Minibinder design against a rhodanese domain-containing protein

The target was a rhodanese domain-containing protein from Pseudomonadota.

Target sequence: MPIRTGHRPSTTAATPHMQLDQQPQNPLSQALIEEISQLDGVFLAWSDRAPPNTVGFFLKPEEAKGAENAFMLSTEFAHVHPYPDHSLHLPVPEPLRSQAIEAGWAEPHPLAGYPTISDLMVMVYAPRDKGELAVVKTLVKSAWANASGRLG

Starting binder sequence: MTKEEVLAEGDKEIEELEKATPEERKRAARESIKENAEEYGMSPERLARLYESASKEELIMLIVFGRI

Predicted starting complex, target first:
Amino acid sequence: MPIRTGHRPSTTAATPHMQLDQQPQNPLSQALIEEISQLDGVFLAWSDRAPPNTVGFFLKPEEAKGAENAFMLSTEFAHVHPYPDHSLHLPVPEPLRSQAIEAGWAEPHPLAGYPTISDLMVMVYAPRDKGELAVVKTLVKSAWANASGRLG
Amino acid sequence: MTKEEVLAEGDKEIEELEKATPEERKRAARESIKENAEEYGMSPERLARLYESASKEELIMLIVFGRI
Repeated sequence: MPIRTGHRPSTTAATPHMQLDQQPQNPLSQALIEEISQLDGVFLAWSDRAPPNTVGFFLKPEEAKGAENAFMLSTEFAHVHPYPDHSLHLPVPEPLRSQAIEAGWAEPHPLAGYPTISDLMVMVYAPRDKGELAVVKTLVKSAWANASGRLG
Repeated sequence: MTKEEVLAEGDKEIEELEKATPEERKRAARESIKENAEEYGMSPERLARLYESASKEELIMLIVFGRI
């Protein structure tokens, strides 16, 4: 996994957990949503426990074969925050979770491991260009693979 | 307020709500719904449905931390 260039973005200390800077002028969220929505078993819905207008990636119940910690609420395995944030929350399986944090792409959610909150939960920072978008897509696809029972 | 201070206060509120009566939790839930609706412009009716369908653990987390 490549190292993310520059300093980590500023983020809020707790909830709502938001990215506060380093968003690009032309966000890449729509391209991300279009690609991830085409993965097997995925459907889009508004995320119920996130800021308004957050797009959630859910699995159809019959495809949601991963362990409980692969999900957020119900079968949601990732979501992307709206303008101006554009960061993502998702449970990322190990060892990829630790690698992404070390390489500067992600940080633990401040409530990871609290009741009802996956211990794998991270924020993945908003991609600034197409190269970074490729890394972010890899992380979301790992969450999808884990949530759909394709890992292991 | 630091992340550690926010989490420590949250932990105390979780403990208090765990010991609370169901009626005390319902009262706290109504206050939480009002605050979140006002701060984020969400429908109080939608928030009430989310909170009503929540398990005890989910409800406590919603009251203490709100959106995540």

All structures and outcomes below are computed predictions, and none was tested experimentally.

The first mutant carried E57D, in the binder's fourth helix, where Glu57 had rested against target Pro115 and Thr116. Predicted affinity increased relative to the starting design, and this mutant became the running best. Asp57 only grazed Thr116, and binder Met42 lost its contact with target Pro52. The shorter acid may have sat more comfortably beside this uncharged stretch of loop, but the contacts did not explain the gain.

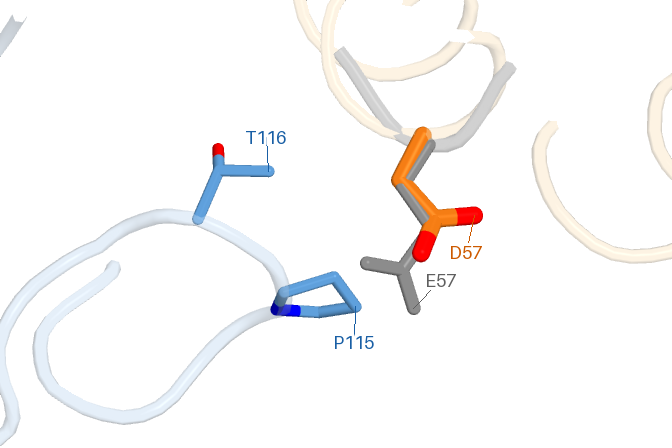
E57D, with the old side chain in gray, the new one in orange, and target Pro115 and Thr116 in blue. Each close-up shows one of several predicted models, with close polar atoms joined by dashes; the discussion ignores those that don't recur across predictions.

Y40E replaced a second-helix tyrosine that lay against target Pro16 and Pro52. With this swap, the target was expected to be held about equally tightly, and the running best stayed as it was. Glu40 kept only a faint touch on Pro52, suggesting that the ring's contacts were dispensable in this design, or that glutamate somehow made up for them.

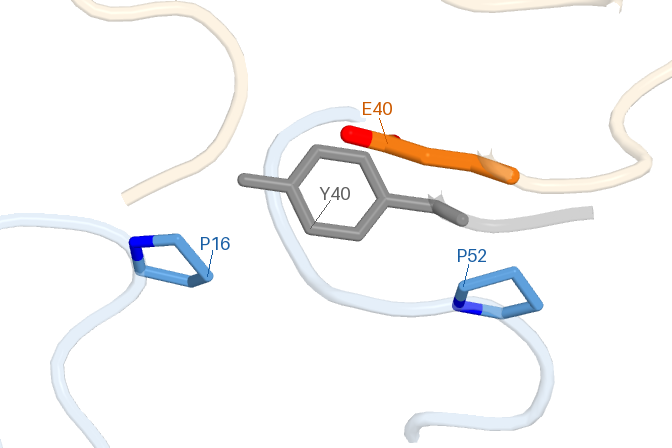
Y40E beside target Pro16 and Pro52.

D11W changed a first-helix aspartate that leaned on target Tyr114 and hydrogen-bonded to it. The prediction was that the swap greatly weakened binding. The mutant could not be placed reliably on the target. Tryptophan cannot accept a hydrogen bond as a carboxylate does, and its bulk probably fitted poorly beside the tyrosine.

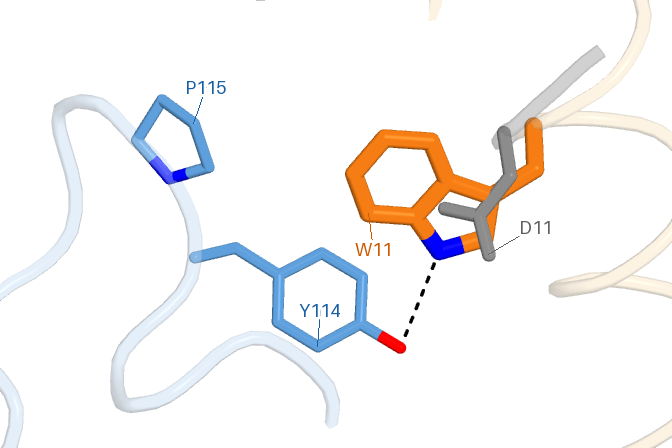
D11W with target Tyr114 and Pro115.

M61N altered a fourth-helix methionine nestled against target Tyr114, Pro115 and Ile117. In the model, it made the binder bind far worse. Asn61 reached only Pro115. Elsewhere, binder Ile14, Leu50 and Arg67 lost contact with target Tyr114, Asp48 and Arg49, respectively, while binder Met42, Arg46 and Leu50 picked up target Arg49, the Trp46 backbone and Leu73. A short polar amide likely could not cover the nonpolar patch that methionine had spanned.

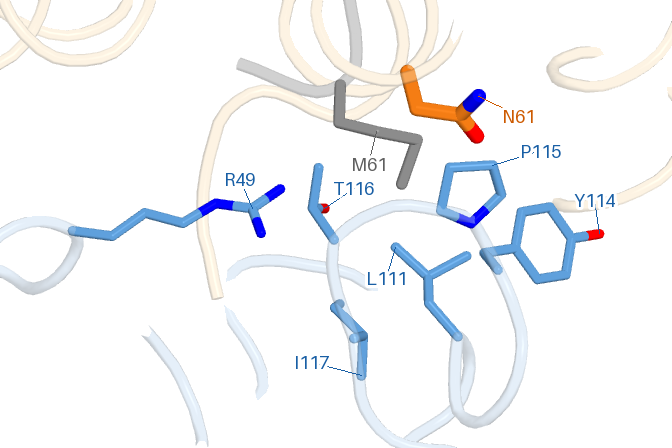
M61N among target Arg49, Leu111, Tyr114, Pro115, Thr116 and Ile117.

L7V shortened a first-helix leucine that just brushed target Pro110, Leu111 and Tyr114. This mutant was predicted to bind much more weakly than the running best. Val7 settled against Tyr114 and binder Asp57 against target Pro115, but binder Leu50 and Leu62 came away from target Asp48 and Arg49. Valine branches close to the backbone and suits helices less well, so it may have shifted how the binder's helices sat.

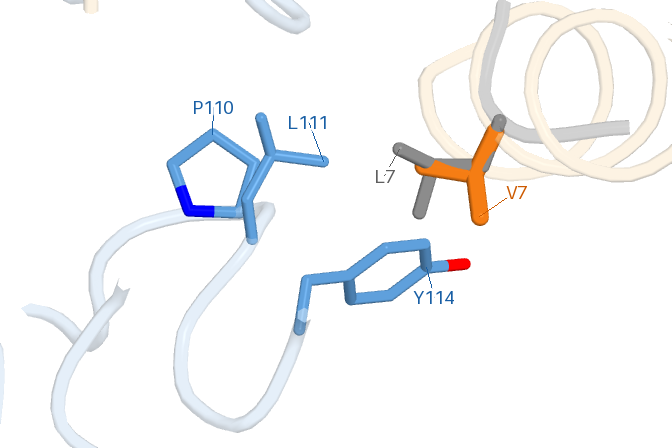
L7V near target Pro110, Leu111 and Tyr114.

E58P replaced a fourth-helix glutamate that touched target Thr116. The modelled association deteriorated sharply, and no dependable bound arrangement emerged. Proline lacks the backbone hydrogen used in helical bonding, so it probably distorted the helix that also presented binder Met61, Leu62 and Phe65 to the target.

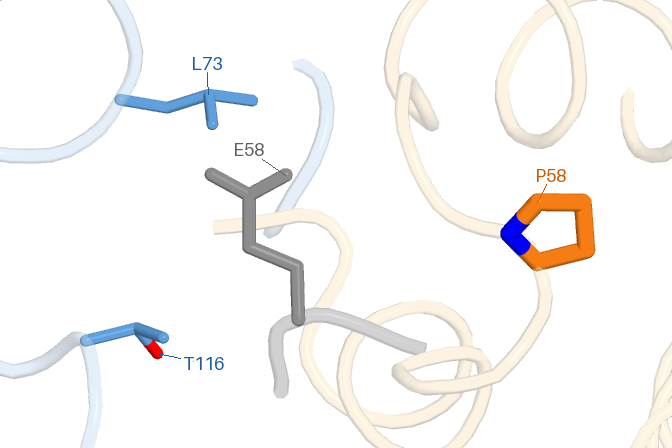
E58P laid onto the earlier design's pose, with target Leu73 and Thr116.

K3H changed a lysine near the start of the first helix, which lay along target Ala13 and Pro110. Computed affinity decreased relative to the running best. His3 kept Pro110 but no longer reached Ala13. That lost contact was not necessarily the cause; a rigid ring may simply have suited this spot less well than a flexible chain.

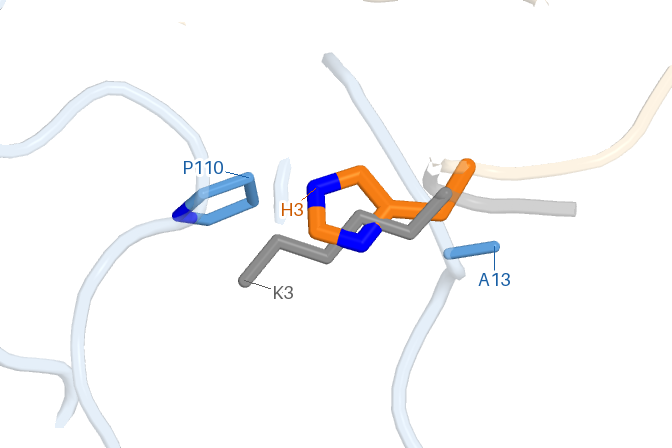
K3H with target Ala13 and Pro110.

I68E changed the binder's last residue, which touched target Thr15 and Arg49 while its backbone hydrogen-bonded to target His17, Arg49 and His109. With glutamate there, the target was expected to be held more weakly. Glu68 kept the backbone bonds to His17 and Arg49 and gained a hydrogen bond to target His89, but it merely rested against His109 and gave up the isoleucine's packing. The new bond probably did not repay the cost of drawing a charge out of water and losing nonpolar contact.

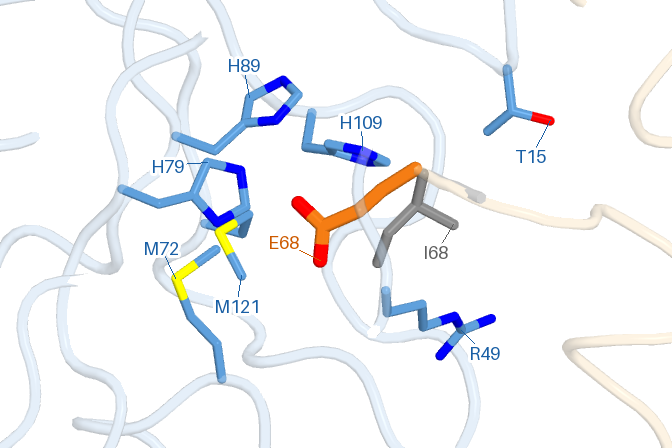
I68E among target Thr15, Arg49, Met72, His79, His89, His109 and Met121.

F65L replaced a fourth-helix phenylalanine that sat against target Leu111 and Tyr114, with its backbone hydrogen-bonded to target Thr15. The calculation suggested that this weakened binding greatly. It gave no trustworthy placement for the mutant. Since leucine is also hydrophobic, the site seemed to depend on the size or flat face of the ring.

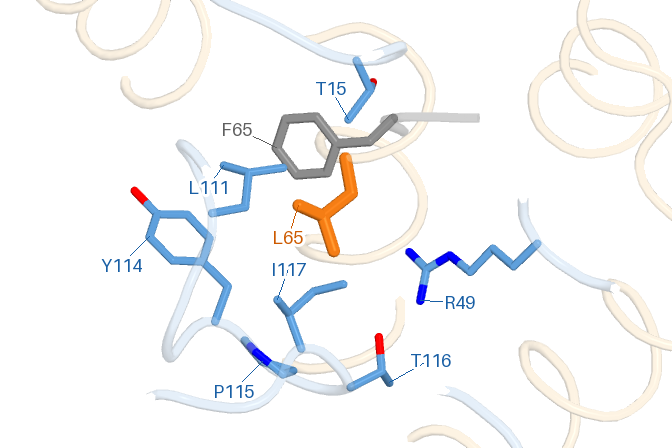
F65L with target Thr15, Arg49, Leu111 and Tyr114 through Ile117.

F65N put a small amide in place of the same ring beside target Leu111 and Tyr114. It made the binder a far worse partner in the prediction. Again the binding position was uncertain, plausibly because asparagine offered neither the reach nor the nonpolar surface of phenylalanine.

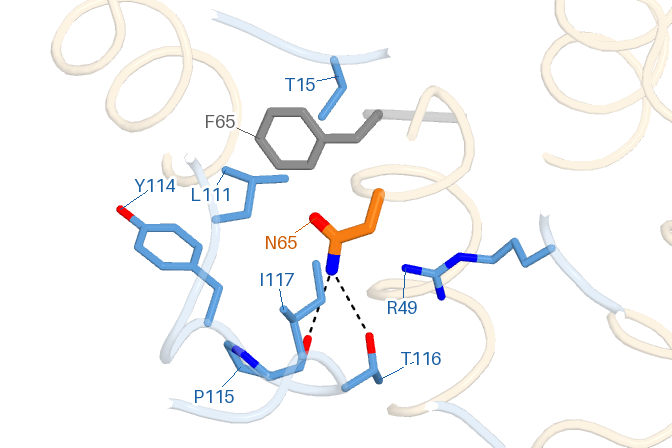
F65N with target Thr15, Arg49, Leu111 and Tyr114 through Ile117.

M1Q changed the binder's first residue, which had no lasting contact with the target. This mutant was computed to bind about as strongly as the running best and was not kept. Gln1 skimmed target Ala13, while binder Asp57, Arg67 and Ile68 gained contacts with target Pro115, the Ser47 backbone and His109, respectively. The additions brought no evident benefit, and this end of the chain probably contributed little.

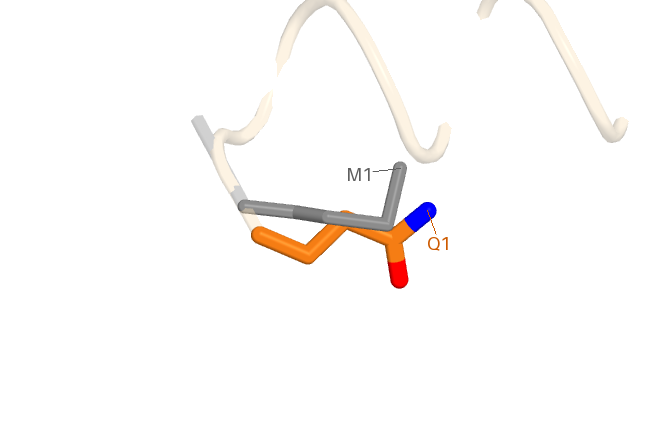
M1Q, with no target residue close enough to be drawn.

R67P replaced an arginine in the binder's C-terminal loop that lay against target Arg49, Ala50 and Pro51. The predicted association improved greatly, and the mutant, carrying both E57D and R67P, became the running best. Pro67 sat against target Pro16 and Ala50, binder Leu50 gained target Leu73, and binder Ile68 gained target His79. Proline may have stiffened the tail in a shape suited to the site. Removing a positive charge beside target Arg49 could also have helped.

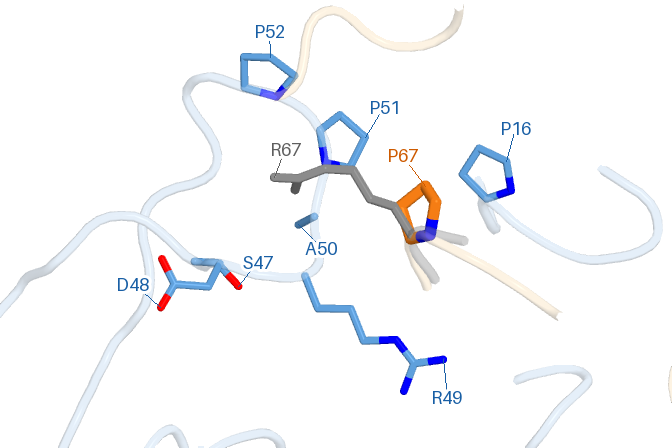
R67P with target Pro16 and the stretch from Ser47 to Pro52.

Y40A trimmed the binder tyrosine that, in this new running best, rested on target Pro16. Predicted affinity fell steeply. Ala40 made only glancing contact with target Pro52. Binder Pro67 lost Pro16, binder Leu50 lost target Leu73, and binder Ile68 traded packing on target His79 for His109. The tyrosine may have supported the new arrangement of the tail. Because the tolerated Y40E was made before R67P, the difference could reflect either that context or alanine's small size.

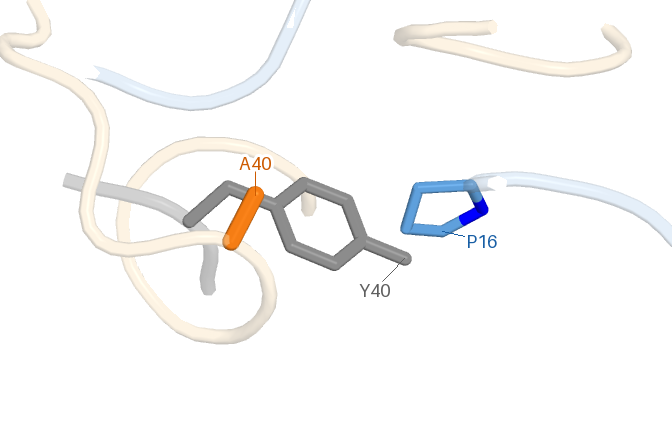
Y40A beside target Pro16.

R46P replaced a third-helix arginine that formed a salt bridge with target Asp48. With proline there, the target was expected to be held far more weakly. Pro46 made no consistent contact with it. Both the lost charge pair and strain in the helix were likely causes, and this swap could not separate them.

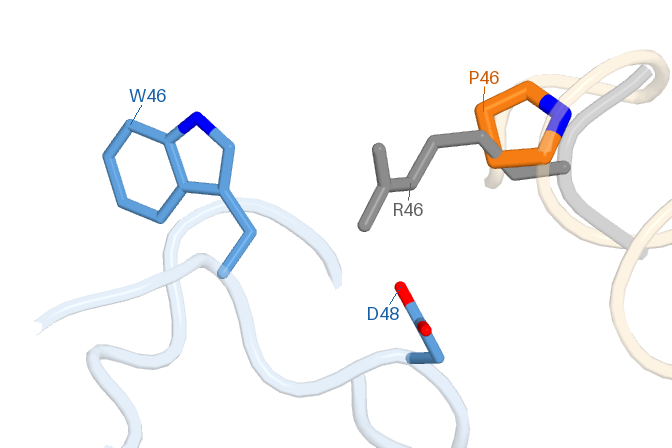
R46P with target Trp46 and Asp48.

K3Y returned to the binder lysine lying along target Ala13 and Pro110. The prediction was that it weakened binding by a wide margin. Tyr3 kept both contacts and added a hydrogen bond to the Pro110 backbone, while binder Leu50 lost target Leu73. These contacts did not account for so large a drop, though, as with histidine, a ring may have been awkward here.

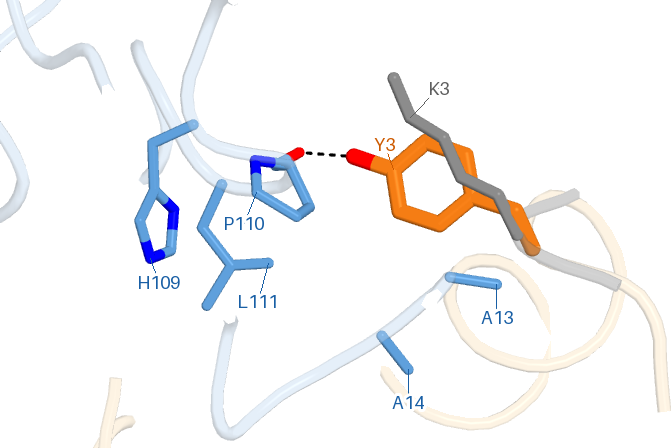
K3Y among target Ala13, Ala14, His109, Pro110 and Leu111.

K3E reversed the charge of that same lysine next to target Ala13 and Pro110. As modelled, it left the binder binding much as before, and Lys3 was retained. Glu3 touched only Pro110, and binder Leu50 again lost target Leu73. Neither the positive charge nor the Ala13 and Leu73 contacts therefore seemed essential, which pointed to side-chain shape as the trouble with histidine and tyrosine.

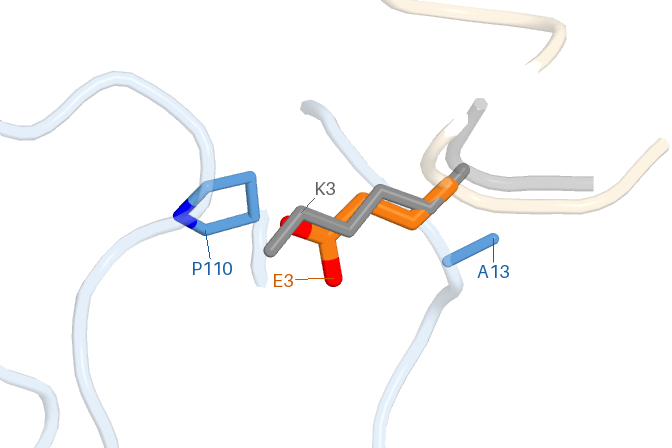
K3E with target Ala13 and Pro110.

F65R exchanged the binder ring resting on target Leu111 and Tyr114 for a long, charged side chain. This mutant was predicted to bind far more weakly than the running best. No reliable complex was obtained, suggesting that length could not stand in for an uncharged aromatic surface.

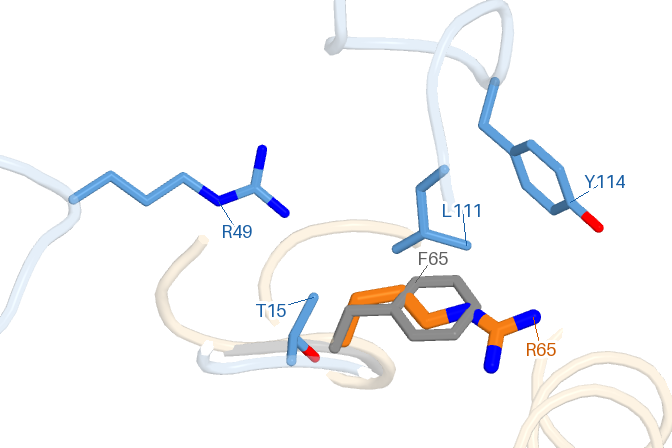
F65R with target Thr15, Arg49, Leu111 and Tyr114.

M42F changed a binder loop methionine that lightly touched target Asp48, Arg49, Ala50 and Pro52. The computed association deteriorated severely. Phe42 pressed against target Ala50 and Pro51, and binder Leu50 lost target Leu73. The stiffer ring may have nudged the binder out of its preferred seat, although the contacts alone gave no clear explanation.

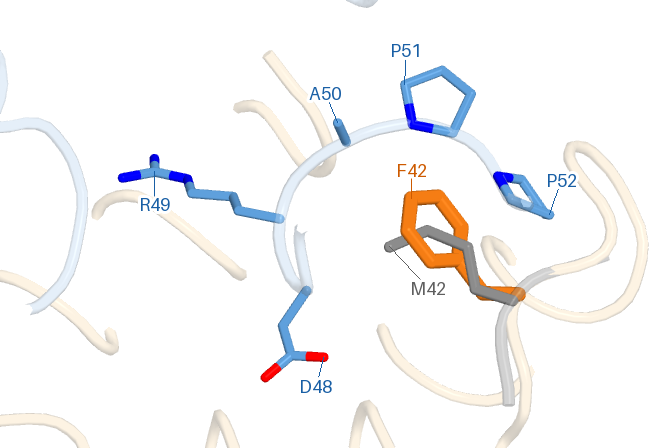
M42F beside target Asp48, Arg49, Ala50, Pro51 and Pro52.

The best design overall carried E57D and R67P. It was predicted to bind far better than the starting design, and its interface was modelled with confidence.

Final binder sequence: MTKEEVLAEGDKEIEELEKATPEERKRAARESIKENAEEYGMSPERLARLYESASKDELIMLIVFGPI

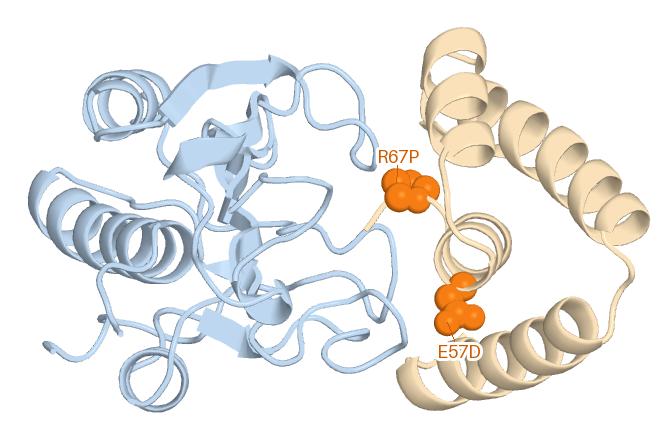
The whole final complex, with the target in pale blue, the binder in pale orange, and the E57D and R67P side chains as orange spheres.

Taken together, the predictions favored a binder that covered the target loop around Leu111, Tyr114 and Pro115. On the binder, that meant an aromatic ring at 65, where leucine, asparagine and arginine were all costly, a long nonpolar methionine at 61, and a small hydrogen-bonding aspartate at 11 facing target Tyr114. Leucine was preferred to valine at 7, and aspartate to glutamate at 57.

Along the target loop from Asp48 to Pro52, the predictions favored binder Arg46 paired with Asp48 and a flexible methionine at 42. The binder's tail did best with proline at 67, joined by binder Tyr40 against target Pro16, and with nonpolar Ile68, whose backbone bonded to target His17, Arg49 and His109. Binder Val6, Ile14, Leu50, Leu62 and Gly66 also made contacts but were never varied. Position 1 tolerated glutamine, and position 3 accepted a flexible chain of either charge.

The predictions argued against proline at the binder's helical positions 46 and 58, rings at 3, 11 and 42, alanine at 40, and an acid at 68. They also gave reason to be careful with lightly touching residues such as binder Leu7 and Met42, where swaps that made closer local contact still sharply lowered predicted binding.